The target is a (2Fe-2S) ferredoxin domain-containing protein from Paenibacillus.

Target sequence: MVQSVGNYNLDELQQHILICHGSSCKKNRAEEITAAIRDEVKTQKTSSILVTRTECLKRCSDACNAVIYPAGVWYKEMTPGAGRKLVKKLGKGKLMKKHISYHVGKYKEATP

Starting minibinder sequence: SDFRRLYLLLLRIANSKDSSTSVREFDREVRAVLRGKNFRLELRVILIIFEALIRYAEKEGKVSPAAREIYEKYRRKIRRAIRR

Modelled complex:
């Protein structure tokens, strides 16, 4: 089932994963990354994580971008494997520490 | 934080076909954030996120009138607040 903002019960939401589908991110496996993330959410059978495609997130040099909110963490150079790790970490109440390009109020530099 | 509440409220409104009550709640929350003396980089971030969500939803033909109204109203307000 494809989760979208229009059909989701927002009272259950803990984290919203937004995946950039701007042209640079599409060239950098955005659809594969989205599929991997959605598959992992399905595997964990959780309704607390919403996955939504967006247009350009205005950080094309970091393609492919994904962000999670309300945590406020931005990820760069995502891969399908990193997407699965992101979801696994979120399922444990943790944040994936690799690939971070920005964390609201906390990070100024990307981490490897 | 005020950013977290604002983000979740925006998502509630985007999910609602006809929610003038949620629009009024959002207006109150945004005014509270803008009257606070903490104009955060976070406001710029929320504009980027919401613009990206709205434009993608337009491609899918699923734009909530409430979300568009709120986005346009607060895009102007937030941009003015950032420029102070």
């Amino acid at each position: 089932m494809v989760q979208s903002v229009g059909n989701y019960n927002l009272d259950e939401l803990q984290q919203h994963i937004l995946i950039c589908h701007g042209s640079s991110c599409k060239k950098n496996r955005a659809e594969e990354i989205t599929a991997a993330i959605r598959d992992e959410v399905k595997t964990q059978k959780t309704s607390s994580i919403l996955v939504t495609r967006t247009e350009c997130l205005k950080r094309c040099s970091d393609a492919c971008n994904a962000v999670i909110y309300p945590a406020g963490v931005w990820y760069k150079e995502m891969t399908p494997g990193a997407g699965r790790k992101l979801v696994k970490k979120l399922g444990k109440g943790k944040l994936m520490k690799k690939h971070i390009s920005y964390h609201v109020g906390k990070y100024k530099e990307a981490t490897p | 934080s005020d950013f977290r509440r604002l983000y979740l409220l925006l998502l509630r409104i985007a999910n609602s076909k006809d929610s003038s009550t949620s629009v009024r709640e959002f207006d109150r929350e945004v005014r509270a954030v803008l009257r606070g003396k903490n104009f955060r980089l976070e406001l710029r971030v929320i504009l980027i996120i919401f613009e990206a969500l709205i434009r993608y939803a337009e491609k899918e033909g699923k734009v909530s009138p409430a979300a568009r109204e709120i986005y346009e109203k607060y895009r102007r307000k937030i941009r003015r607040a950032i420029r102070r």

Every structure and binding effect described here comes from computation, and none was measured.

Trial 1 makes Asn15Gln + Lys59Arg + Arg84Gln in the starting design, the first parent, and the set is predicted to be neutral. In the binder's first helix, Gln15 keeps a hydrogen bond to the backbone of target Tyr8 but gives up the one to Gly6. Arg59 loses the salt bridge that lysine made with target Glu55, and position 84 stays clear of the target. The binder settles a little differently, and the parent is retained.

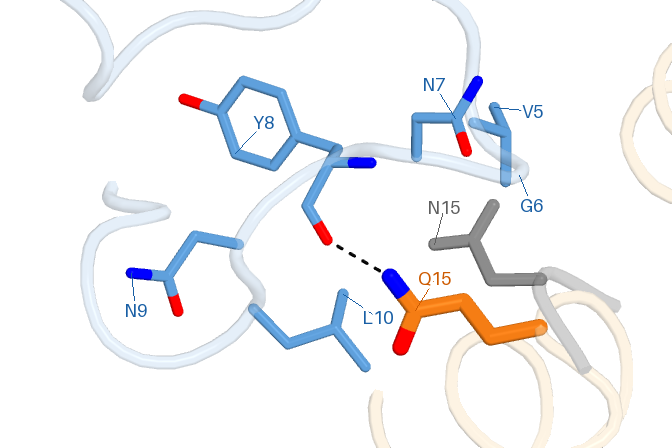
Asn15Gln is shown near target Val5, Gly6, Tyr8 and Leu10, with the old side chain gray, the new one orange and the target's residues blue. Here and below, any dashes link polar atoms that lie close in one sampled model; the text counts only contacts that most of the models share.

In trial 2, Arg4Phe + Leu11Ser + Leu41Met scores level with the parent, which stays. Phe4 still lies against target Pro70, and Met41 against target Tyr102. The small, polar Ser11 loses leucine's contacts with target Val5 and Leu10. That patch may contribute little, or the other substitutions may offset the loss.

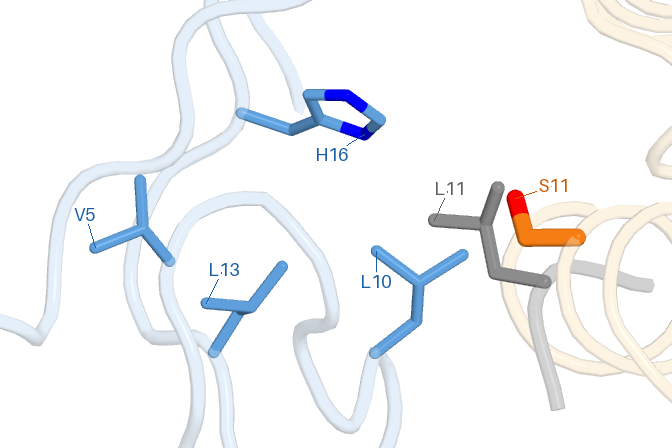
Leu11Ser is shown with target Val5, Leu10, Leu13 and His16.

Trial 3, Leu41Pro + Glu42Pro + Val45Ala, is predicted to boost binding and becomes the parent. All three sit early in the binder's third helix. The prolines keep their predecessors' contacts, with target Tyr102 and Val104 respectively, while Ala45 stays against target Trp74 and lets go of Tyr69. Proline is often comfortable in a helix's first turn, and replacing glutamate removes a charge beside a hydrophobic valine. Either could help, as could the smaller residue at 45, but this trial cannot apportion the credit.

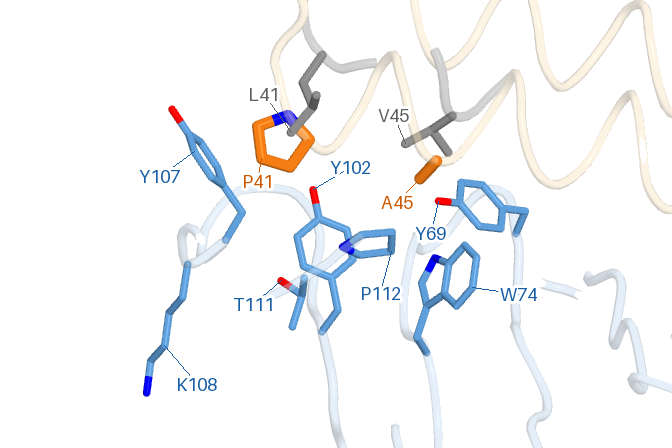
Val45Ala and Leu41Pro are shown with target Tyr69, Trp74, Tyr102 and Thr111.

With Ile49Val in trial 4, predicted affinity rises sharply. Ile49, in the middle of the third helix, touched target Tyr69 and Trp74 in the parent. Valine keeps both and also meets target Leu18, although it is one carbon smaller. The binder repositions, and its Asn15 regains a hydrogen bond to the backbone of target Gly6. A plausible reading is that isoleucine slightly overfills this hydrophobic site, whereas valine lets the helix seat properly. Val49 is carried forward.

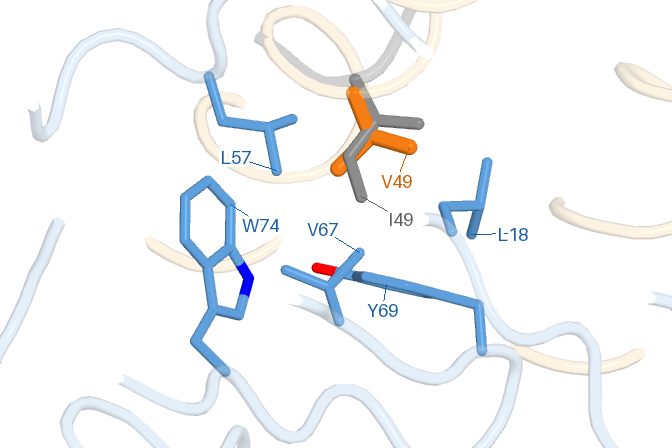
Ile49Val is shown among target Leu18, Leu57, Val67, Tyr69 and Trp74.

Pro42Ile, in trial 5, scores above the parent and replaces it. Both residues rest against target Val104, but isoleucine's branched hydrocarbon may cover that valine better than the compact proline ring does. Elsewhere, binder Phe3 picks up a contact with target Tyr69. The parent now carries Pro41, Ile42, Ala45 and Val49.

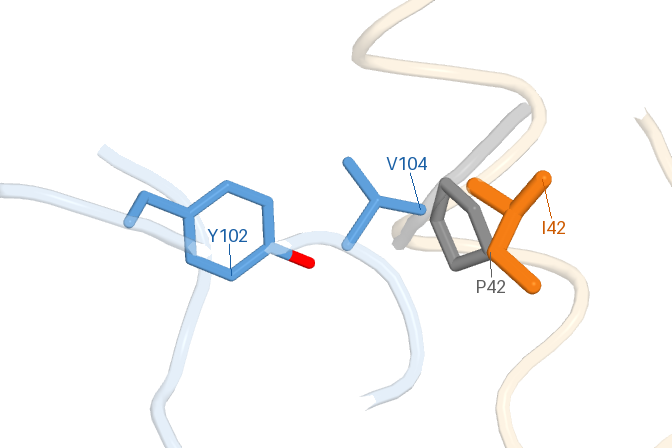
Pro42Ile is shown beside target Tyr102 and Val104.

Trial 6 tests Ala45Val, which is predicted to diminish binding and is dropped. Valine keeps alanine's contact with target Trp74 and adds one with Val104. However, binder Ile48 loses touch with Trp74, and binder Phe3 with Val104. The extra bulk probably props the helix away from the target, so a residue can gain contacts of its own while the interface as a whole suffers.

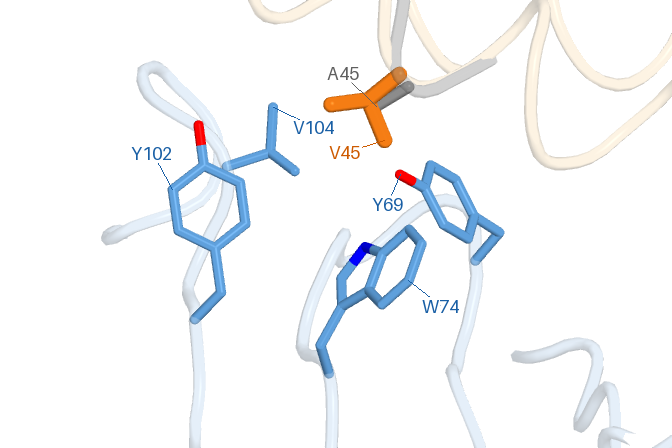
Ala45Val is shown with target Tyr69, Trp74, Tyr102 and Val104.

For Lys59Arg in trial 7, predicted affinity holds steady and the parent stands. Near the end of the third helix, arginine preserves lysine's salt bridge with target Glu55, though it also comes close to the positive target Lys26. In this setting, the two basic side chains appear interchangeable.

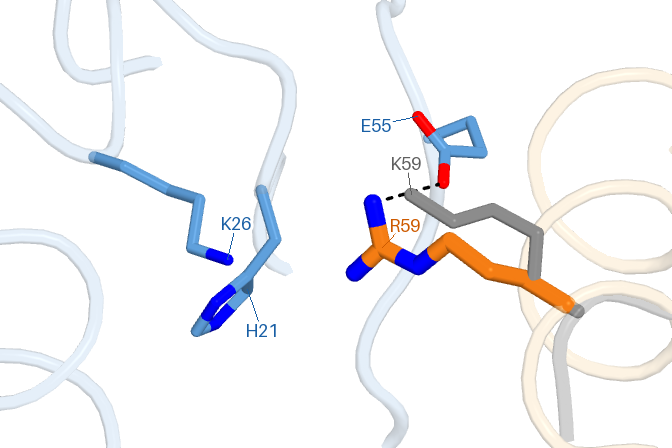
Lys59Arg is shown with target His21, Lys26 and Glu55.

Trial 8 introduces Ala57Ser, predicted to be neutral. Alanine at this third-helix position makes no lasting contact with the target, and serine only grazes target Val2 and Ser4. The added hydroxyl seems to find no useful partner, and it is not kept.

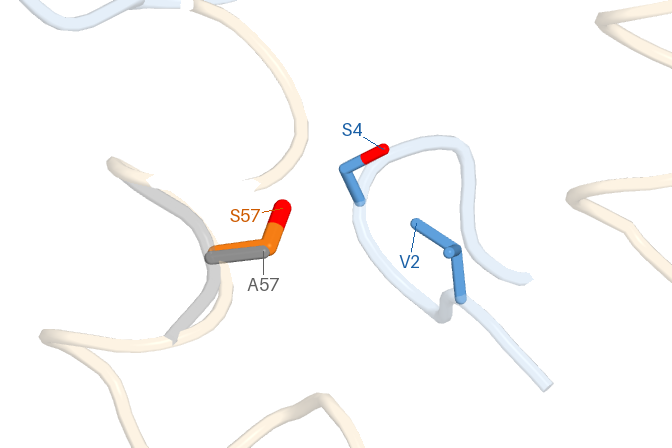
Ala57Ser is shown near target Val2 and Ser4.

Asp18Glu, in trial 9, scores about the same as the parent, which remains in place. The position lies in a binder loop where neither acid engages the target. Lengthening the side chain while preserving its charge would be expected to matter little there.

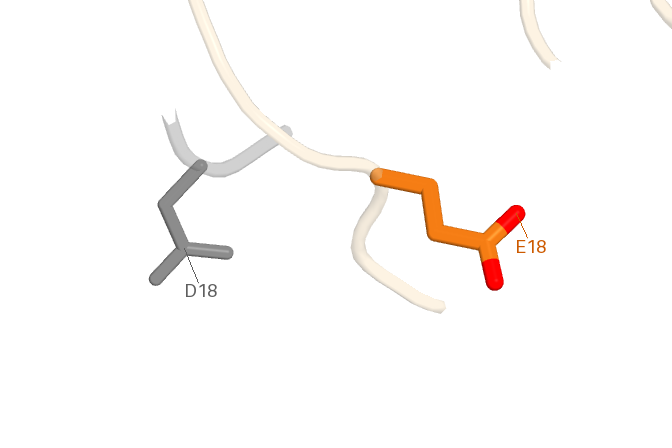
Asp18Glu is shown with the old binder overlaid on the new pose and no target residue near enough to draw.

In trial 10, Asn15Gln + Lys59Arg + Arg75Glu leaves predicted affinity essentially unchanged. Gln15 trades asparagine's hydrogen bond to the backbone of target Gly6 for bonds to the backbones of Val5 and Tyr8, and it reaches Leu10. Meanwhile, binder Leu11 and Arg12 lose contacts in the same region, which may cancel any gain. Arg59 maintains the salt bridge with target Glu55, and the charge reversal at 75 lies in the fourth helix, off the interface. None of the three is adopted.

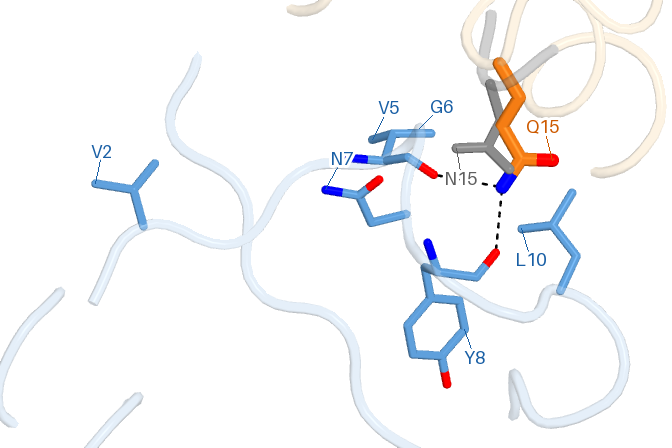
Asn15Gln is shown with target Val5, Gly6, Tyr8 and Leu10.

Trial 11 combines Arg4Asn + Asn15Gly + Val63Gly, and predicted affinity falls steeply. Asn4 still touches target Pro70, and loop position 63 contacts the target in neither form. Gly15 forfeits asparagine's hydrogen bond to target Gly6 along with its contacts at Val5 and Gly6, and the binder moves on the target. Losing this anchor is a plausible cause, but glycines can also loosen the binder's own fold, and no substitution here is tested alone. The set is discarded.

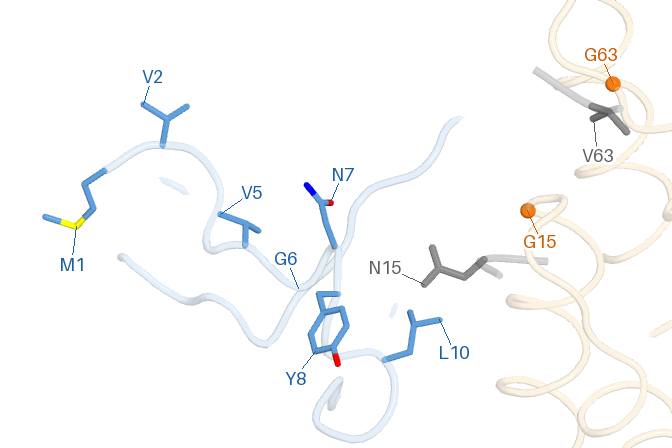
Asn15Gly and Val63Gly are shown with target residues including Val5, Gly6, Tyr8 and Leu10.

Val49Tyr, in trial 12, is predicted to be strongly deleterious and is not kept. Valine nestles among target Leu18, Tyr69 and Trp74, whereas the tyrosine variant cannot be placed reliably on the target, so its contacts are unknown. A site that prefers valine to isoleucine probably has no room for an aromatic ring with a polar tip.

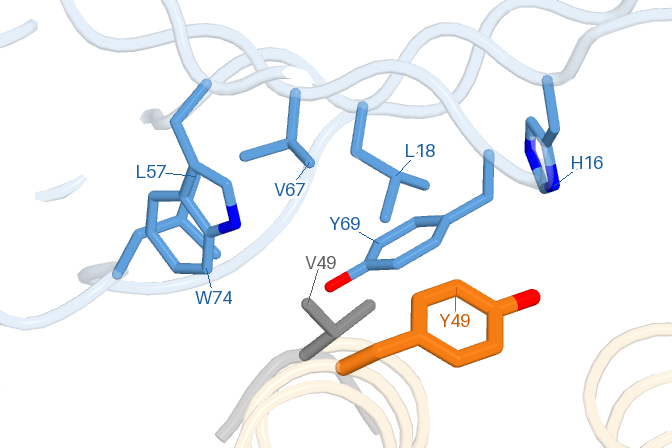
Val49Tyr is shown with target His16, Leu18, Tyr69 and Trp74.

Trial 13, Lys17Val + Ser19Arg + Ala67Val, scores below the parent and is set aside. None of the original residues, two in a loop and one in the fourth helix, holds on to the target. Afterwards, Val17 just brushes target Gly6, Val67 brushes target Met1, and Arg19 remains free. These faint contacts do not explain the decline.

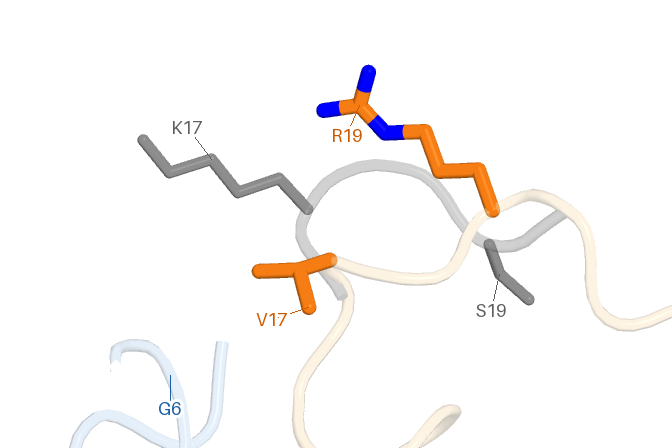
Lys17Val and Ser19Arg are shown near target Gly6, with the old binder overlaid on the new pose.

In trial 14, Tyr56Asp is predicted to diminish binding greatly, so tyrosine stays. From the third helix, Tyr56 spreads across target His21, Arg53, Thr54 and Glu55. With aspartate, no dependable model of the complex emerges. The substitution removes a broad aromatic surface and would put a negative charge near Glu55, and either could account for the loss.

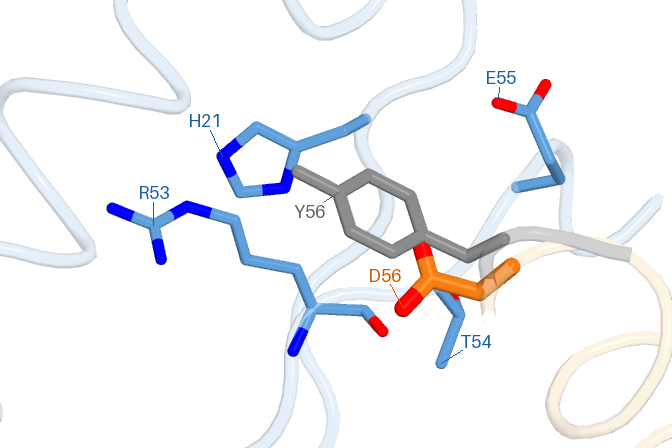
Tyr56Asp is shown with target His21, Arg53, Thr54 and Glu55, the variant overlaid on the parent's pose.

Trial 15 makes Asn15Gln alone, which is predicted to be neutral. As in trial 10, glutamine hydrogen-bonds to the backbones of target Val5 and Tyr8 in place of Gly6, while binder Leu11 loses target Val5 and His16. This target loop appears to accept either amide, with the additional bond bringing no net predicted benefit. Asparagine is retained.

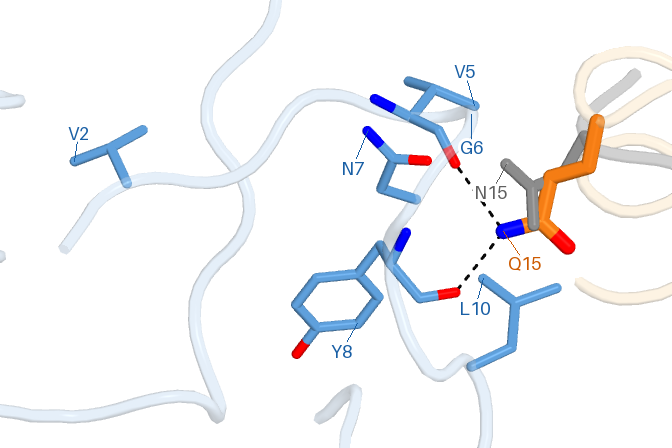
Asn15Gln is shown alongside target Val5, Gly6, Tyr8 and Leu10.

With Val49Ala in trial 16, the design scores far below the parent, which is kept. Alanine still touches target Tyr69 but no longer reaches Leu18 or Trp74, and binder Asn15 loses its hydrogen bond to target Gly6. The lone methyl group probably leaves a hollow in the interface. Together, the variants at 49 suggest a narrow size requirement, with alanine too small and isoleucine and tyrosine too large.

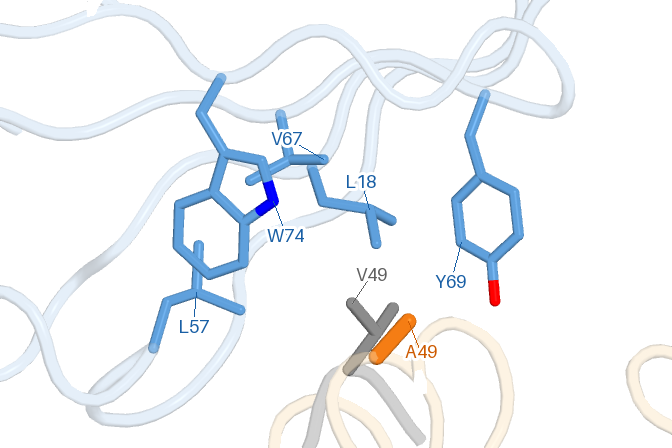
Val49Ala is shown among target Leu18, Leu57, Val67, Tyr69 and Trp74.

The best design overall comes from trial 5 and carries Leu41Pro + Glu42Ile + Val45Ala + Ile49Val relative to the start. It is predicted to bind far better than the starting design, and its interface is modelled with confidence.

Final sequence: SDFRRLYLLLLRIANSKDSSTSVREFDREVRAVLRGKNFRPILRAILIVFEALIRYAEKEGKVSPAAREIYEKYRRKIRRAIRR

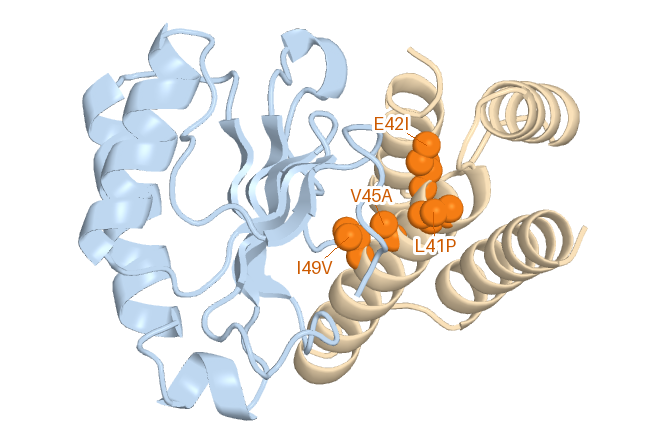
The final complex is shown with the target pale blue, the binder pale orange and the side chains that differ from the start as orange spheres.

Against this target, the predictions favor a third helix whose hydrophobic side chains are closely sized to the surface formed by target Leu18, Tyr69, Trp74 and Val104. That means valine at binder position 49, the small alanine at 45 and isoleucine at 42. Proline at 41 is compatible, though its own contribution is untested. Farther along, they favor keeping Tyr56 against target His21 and Arg53 through Glu55, while lysine or arginine serves equally at 59. In the first helix, either asparagine or glutamine at 15 can hydrogen-bond to the backbone of the target's N-terminal loop.

The predictions argue against a larger or smaller residue at 49, added bulk at 45 and aspartate at 56. With less certainty, they also caution against the glycine-containing set at 4, 15 and 63 and the combined changes at 17, 19 and 67. None of the peripheral changes tried improves predicted affinity, which appears to depend more on the fit of the central helix than on simply adding contacts.